Scientist: The surface this minibinder covers is a patch of strands and loops, with exposed tyrosines, prolines and other hydrophobic side chains among charged ones. It belongs to a bacterial SH3 domain-containing protein.

The target sequence is MKMTKRIAIAMLAIGACVGTNGAYAKSAVDCTKLNTATSGPEDNFRPPASGTVIGAGRAYFYSAPDAQCMTKRTFIVPGDSVTVYKSHGRWYNIMYINGKTGEDFEGWVELGRVRLDGQYGAQ

The starting binder, 66 residues long, is DERIALDDPYIFVLIRRGGRYLLEAYPGERTRKRFFSDDFDALMREVRDFFPESSEALALLDRLAA

Predicted complex (target, then binder):
Amino acid sequence: MKMTKRIAIAMLAIGACVGTNGAYAKSAVDCTKLNTATSGPEDNFRPPASGTVIGAGRAYFYSAPDAQCMTKRTFIVPGDSVTVYKSHGRWYNIMYINGKTGEDFEGWVELGRVRLDGQYGAQ
Amino acid sequence: DERIALDDPYIFVLIRRGGRYLLEAYPGERTRKRFFSDDFDALMREVRDFFPESSEALALLDRLAA
Repeated sequence: MKMTKRIAIAMLAIGACVGTNGAYAKSAVDCTKLNTATSGPEDNFRPPASGTVIGAGRAYFYSAPDAQCMTKRTFIVPGDSVTVYKSHGRWYNIMYINGKTGEDFEGWVELGRVRLDGQYGAQ
Repeated sequence: DERIALDDPYIFVLIRRGGRYLLEAYPGERTRKRFFSDDFDALMREVRDFFPESSEALALLDRLAA
């Protein structure tokens, strides 16, 4: 038997936090500078890791590990195999090679879109 | 399909996708060097030319190519 509970509606009272002109200026990310800063000489995965794209829909490449740096033109799809070299926050630096066309893509992809399957040569 | 040859500090990872070859070379503490080719023999020659004086690296590369 299912008991129906009363819905408590919490009124979001936005109190008058007056006196703060804490308008955060929109910070534009310099994607080239960020990529340079996060693409240091050592990989986090040495040897690289193998990964599979997961989730739903297109997984877009980013030119740097920041949400503002989406390329919008290049993507991979669930089931695609990738090679993972670096991690930075919630991002992986990866390589994808399309086995049919031979095209290659390198860039940053959101961590939640890649399942790590293991490291090449791992014990 | 992939192969790896590893003899610290050297790591060579060969990845083949269709008719394209990718080799990732980790030459000790240096930045990873990447090689692409549609021709395996040309790829191996290019990589060997990058390591002309390291007998350890060349021997490891020979194992990868074997």

Colleague: The binder meets that patch mainly through its own strands. All structures and outcomes here are computed predictions, not measurements, and real binding may differ. Each variant is built on and compared with the reference, the best design so far.

Scientist: What does R17→S/L22→F/E24→D/R34→E do? Binder R17 and L22 rest on target I97, E24 hydrogen-bonds to target Y85, and R34 touches target M95 and pairs with target E106.

Colleague: Predicted binding is reduced, with no reliable placement of the binder. Glutamate at 34 may repel target E106, though any of the substitutions could contribute.

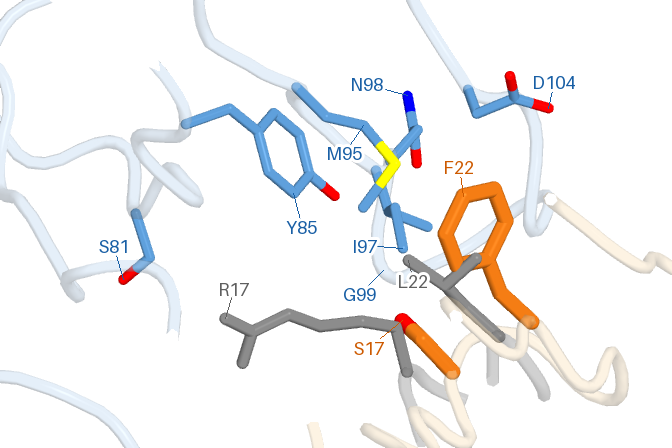
Binder L22→F/R17→S near target S81, M95 and I97, with old side chains gray, new ones orange and target residues blue. These views use one predicted model apiece and draw its polar contacts as dashes; only those that persist from model to model count as bonds in the text.

Scientist: And I4→F/L22→E/R30→K/R32→Y? Binder I4 lies against target P47, Y120 and G121, and L22 against target I97. R30 grazes the target, while R32 forms a salt bridge with target D43 and leans on target Y85.

Colleague: This is predicted to destabilize the complex greatly, and the new contacts are uncertain. Losing the salt bridge and putting a charge beside hydrophobic target I97 are both plausible causes.

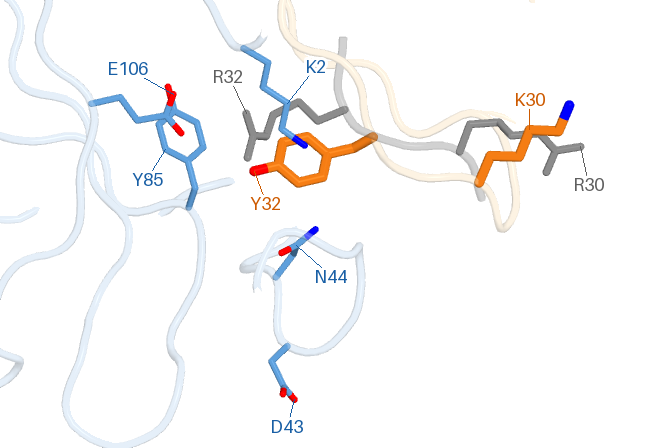
Binder R32→Y/R30→K with target D43, Y85 and E106.

Scientist: What about I4→V/E29→P? Binder I4 has those same partners, and E29, in a loop, has no consistent one.

Colleague: Predicted binding is greatly improved, and this becomes the reference. V4 keeps target Y120 and G121 but leaves P47. The P29 backbone hydrogen-bonds to target R46, and binder R20 reaches target I97. Proline may steady the loop, or the smaller valine may fit better; their effects cannot be separated.

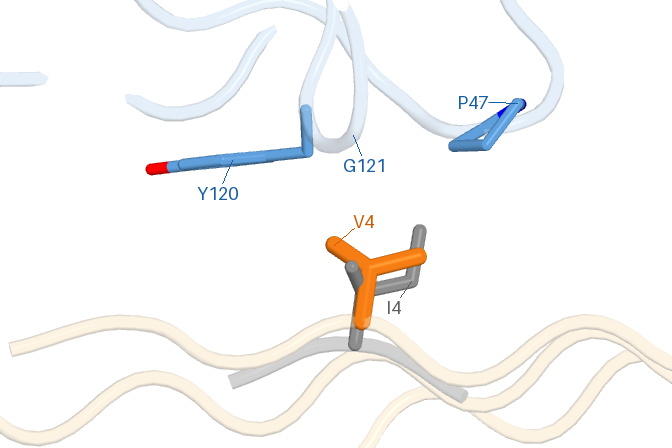
Binder I4→V beside target P47, Y120 and G121.

Scientist: How does E2→G/G19→R/F36→L fare? Binder E2 touches target Y120, G19 brushes target G99, and F36, on the fourth strand, covers target M95, I97 and D104.

Colleague: It is predicted to stabilize the complex, so all three substitutions carry forward. G2 only grazes target Y120, R19 skims the target's G99–G102 stretch, and L36 keeps target M95. Binder I15 leaves target T83, and P29 loses its hydrogen bond. These contacts do not readily explain the gain.

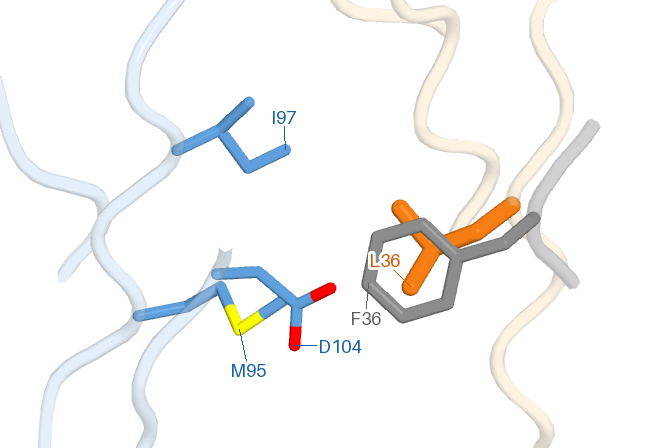
Binder F36→L beside target M95, I97 and D104.

Scientist: Consider G18→A/E24→Q/Y26→K. Binder G18 lightly touches target G99. On the third strand, E24 hydrogen-bonds to target Y85, while Y26 bonds to target D43 and lies against target R46 and P48.

Colleague: Predicted binding is sharply reduced, leaving no dependable arrangement. Lysine lacks tyrosine's flat ring and may be unwelcome beside positively charged target R46.

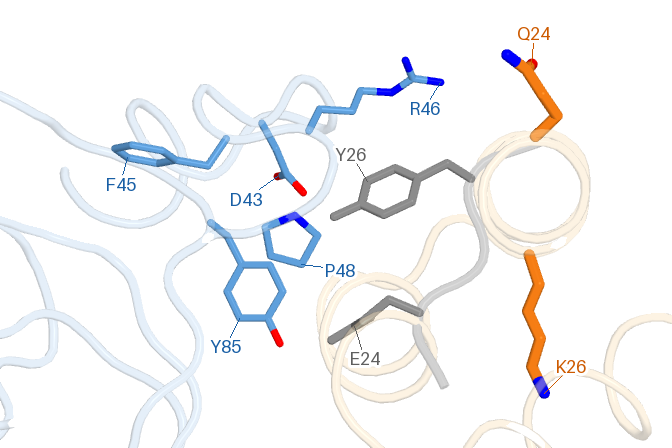
Binder Y26→K/E24→Q, laid onto the earlier design's pose, with target D43, R46, P48 and Y85.

Scientist: And G18→H/R20→E/Y26→W/R32→D? Binder G18, Y26 and R32 sit as before. R20 touches target I97, bonds to the target's G102 backbone and pairs with its D104.

Colleague: The complex is predicted to be strongly destabilized, and its geometry is unclear. Both arginines become acids where they faced target aspartates, so repulsion is a likely contributor.

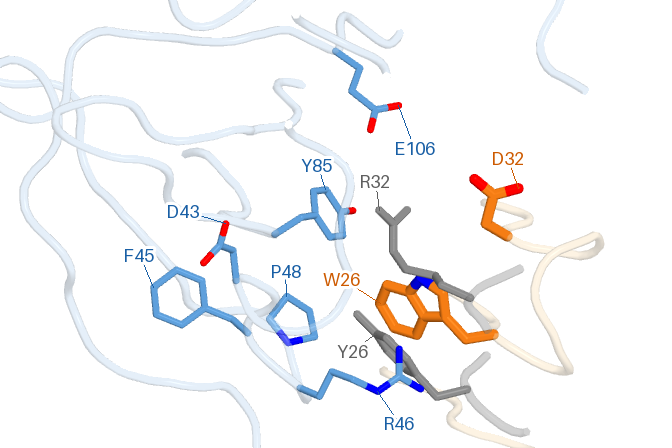
Binder Y26→W/R32→D with target D43, R46, P48 and Y85.

Scientist: What happens with E24→L/R30→G? Binder E24 both touches and bonds to target Y85, and R30 now rests on target P41.

Colleague: Predicted binding is reduced. L24 still touches target Y85 but cannot hydrogen-bond through its side chain, and binder R34 also loses a bond to that tyrosine. G30 only skims the target, while binder R32 gains a salt bridge to target E106. The tyrosine's hydroxyl may need its polar partners.

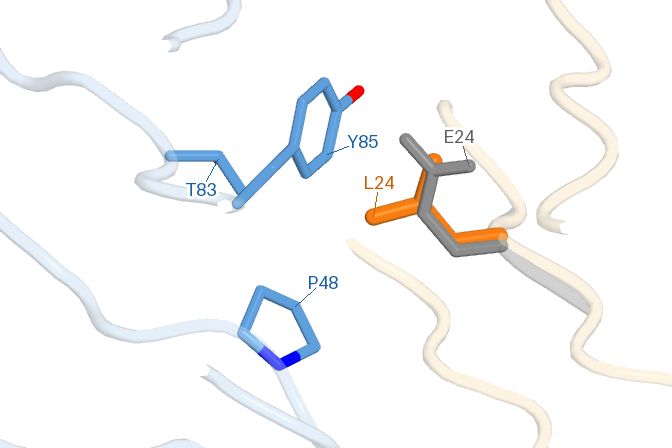
Binder E24→L beside target P48, T83 and Y85.

Scientist: And E24→L/R30→G/D38→N? The additional position, binder D38, lies in a loop without lasting target contact.

Colleague: Against the reference, predicted binding is again reduced. N38 finds no stable partner, and the same bonds to target Y85 disappear. A new contact between binder L36 and target D104 apparently does not compensate.

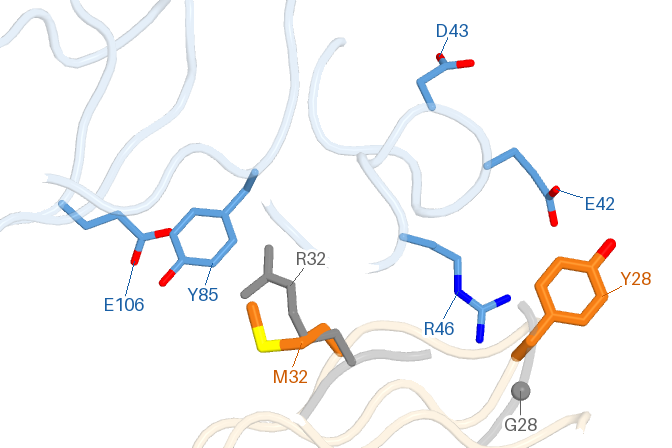
Binder R32→M/G28→Y with target D43, R46, Y85 and E106.

Scientist: What of V4→I/I15→F/G28→D/P29→G?

Colleague: The order of those variants needs correcting: I15→M/R19→E/G28→Y/R32→M comes before the one carrying D38→N. Binder I15 touches target Y120, R19 skims target G99–G102, the G28 backbone bonds to target R46, and R32 pairs with target D43. Predicted binding is greatly reduced, with no trustworthy placement. Methionine cannot keep the salt bridge, and tyrosine may distort the glycine-containing loop. E24→L/R30→G/D38→N follows it, with the reduction in predicted binding just described.

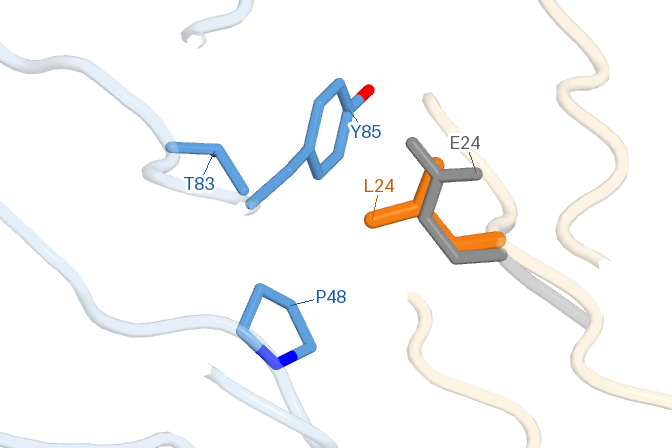
Binder E24→L with target P48, T83 and Y85.

Scientist: Then V4→I/I15→F/G28→D/P29→G? Binder V4 and I15 touch target Y120, G28 bonds to target R46, and P29 grazes that target loop.

Colleague: It is predicted to destabilize the complex severely. I4 regains target P47, F15 spreads onto target T83, M95 and I97, and G29 takes over the bond to target R46. Binder R17 loses a hydrogen bond to target Y120, and R20 leaves target I97 and D104. The bulky ring may displace its neighbours.

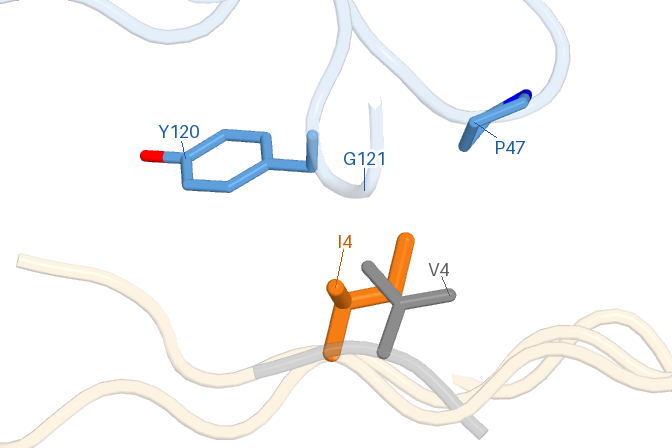
Binder V4→I beside target P47, Y120 and G121.

Scientist: How about R30→G/D49→R? Binder R30 rests on target P41, and binder D49, in a helix, has no regular target contact.

Colleague: Predicted binding is greatly reduced. G30 only brushes target P41 and E42, binder R49 finds no partner, and binder I11 leaves target P47. The contacts do not explain so large a drop.

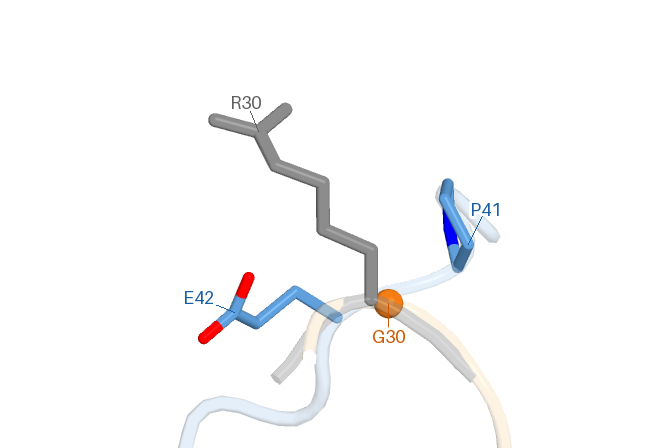
Binder R30→G beside target P41 and E42.

Scientist: And V4→M/Y26→F/R32→N/L36→I? Binder V4 touches target Y120 and G121, Y26 and R32 both engage target D43, and L36 touches target M95.

Colleague: Strong destabilization is predicted, with no credible bound arrangement. Removing both the hydroxyl and the positive charge that meet target D43 may be responsible.

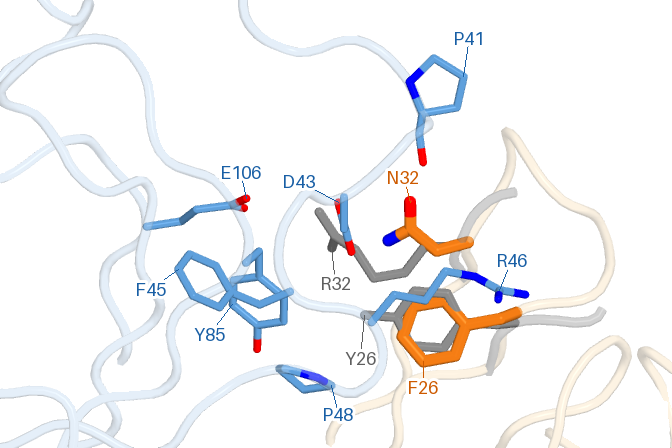
Binder Y26→F/R32→N, laid onto the earlier design's pose, with target D43, R46, P48 and Y85.

Scientist: What does D1→N/I15→F do? Binder D1 grazes target Y120, and I15 sits against it.

Colleague: Predicted binding is sharply reduced. N1 still grazes that tyrosine, and F15 adds target T83 and M95. Binder R17 and R20 lose the same contacts as in the other F15 variant, which supports the idea of crowding.

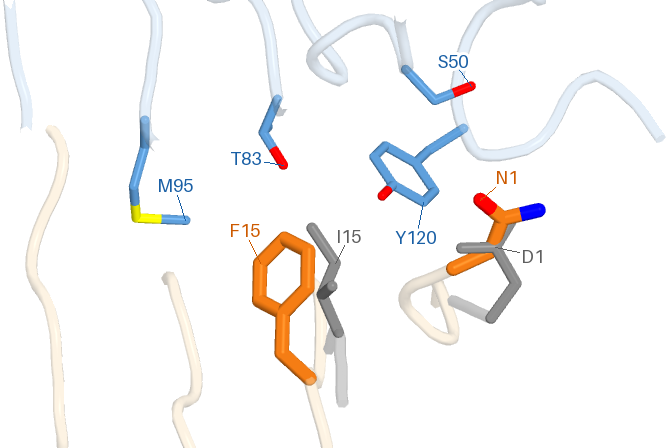
Binder I15→F/D1→N with target T83, M95 and Y120.

Scientist: And P29→K/R32→Q? Binder P29 skims target P41, E42 and R46, while R32 meets target D43 and Y85.

Colleague: The pair is predicted to destabilize the complex greatly. The K29 backbone bonds to target R46, but Q32 merely brushes target Y85. Binder Y26 also loses its bond to target D43, V13 leaves target P48, and R20 no longer pairs with target D104. R32 may help anchor the wider interface.

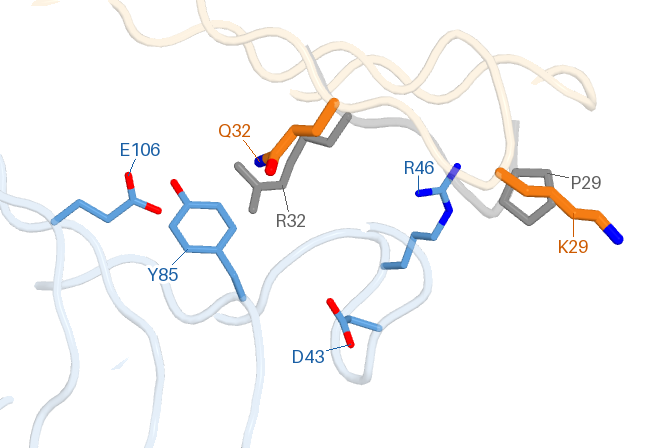
Binder R32→Q/P29→K with target D43, R46 and Y85.

Scientist: What about R19→D/E24→F? Binder R19 skims target G99–G102, and E24 bonds to target Y85.

Colleague: Predicted binding is reduced. F24 touches target P48, T83, Y85 and M95 without the hydrogen bond, and D19 grazes only target G99. Binder R17 and R20 lose their bonds to target Y120 and G102. Extra hydrophobic contact seems a poor exchange for these polar links.

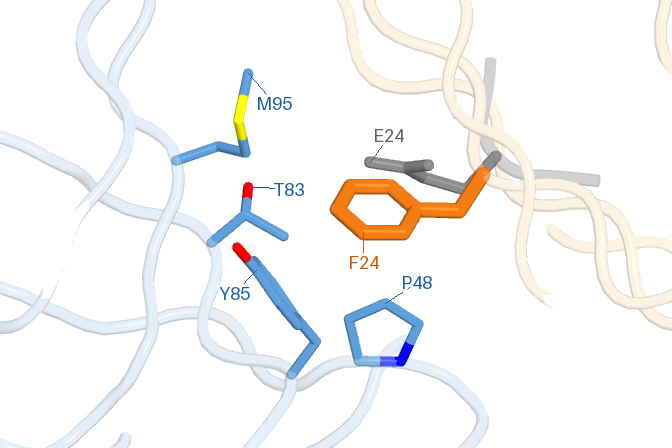
Binder E24→F beside target P48, T83, Y85 and M95.

Scientist: And L6→R/K33→I/R45→A/L58→Q? Binder L6 brushes target P47, and the others have no persistent target contact.

Colleague: Predicted binding is improved, making this the reference. R6 still brushes target P47, and the others remain without target partners. Binder V4 gains target P47, while R20 loses its salt bridge to target D104. The contacts offer no clear reason; the effect may lie within the binder's own fold.

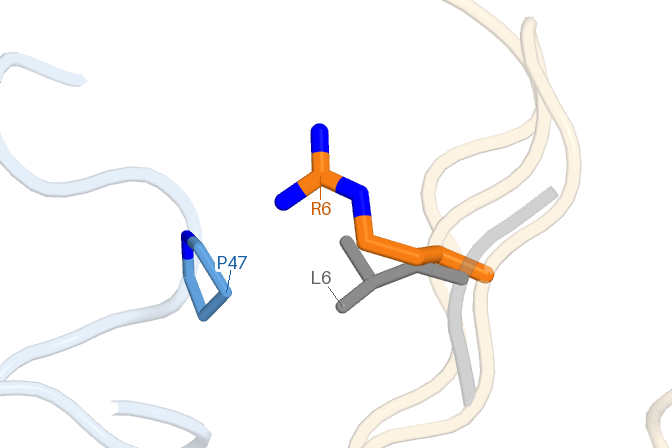
Binder L6→R beside target P47.

Scientist: How does I11→Y/R34→V/L36→R fare? Binder I11 lies on target R46 and P47, R34 engages target Y85, M95 and E106, and L36 touches target M95.

Colleague: Predicted binding is greatly reduced. Y11 keeps only target P47, V34 has no stable partner, and binder Y26 loses its bond to target D43 and its contact with target R46. R36 gains a salt bridge to target D104, probably too little to replace what is lost.

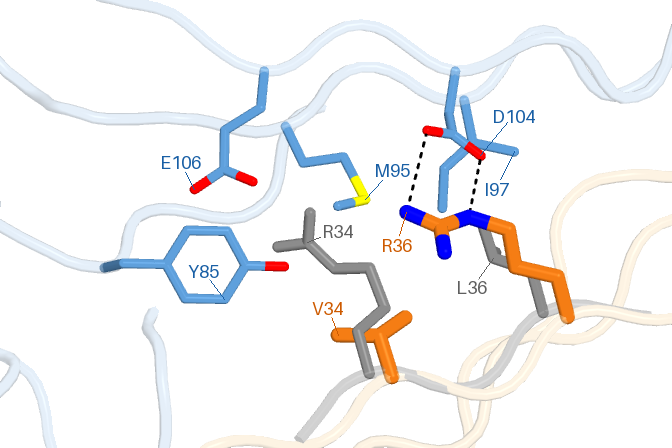
Binder L36→R/R34→V with target Y85, M95, D104 and E106.

Scientist: Which design is best overall?

Colleague: The one carrying E2→G/I4→V/L6→R/G19→R/E29→P/K33→I/F36→L/R45→A/L58→Q. Its predicted binding is greatly improved over the start, and its interface is modelled with confidence.

Its sequence is DGRVARDDPYIFVLIRRGRRYLLEAYPGPRTRIRFLSDDFDALMAEVRDFFPESSEAQALLDRLAA

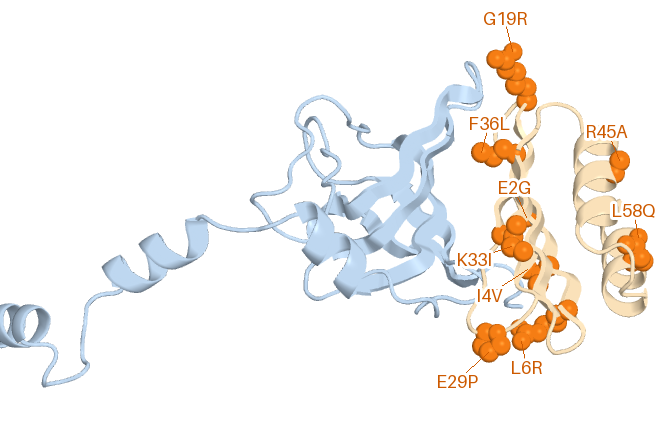
The whole final complex, with the target pale blue, the binder pale orange and side chains that differ from the start as orange spheres.

Scientist: What does this target want from a binder?

Colleague: The predictions favor modest aliphatic side chains: binder V4, I11, V13 and I15 over target P47, P48 and Y120, and binder L22 and L36 on target I97 and M95. They also favor a polar network, with binder Y26 and R32 on target D43, E24 and R34 on target Y85, and both arginines on target E106. Binder R17 bonds to target Y120, while R19 and R20 bond to the target's G99–G102 backbone.

Because substitutions come in groups, individual roles remain inferences. Still, the predictions argue against phenylalanine at binder position 15, hydrophobic replacements for E24, glycine at 30, and giving up Y26, R32 or R34.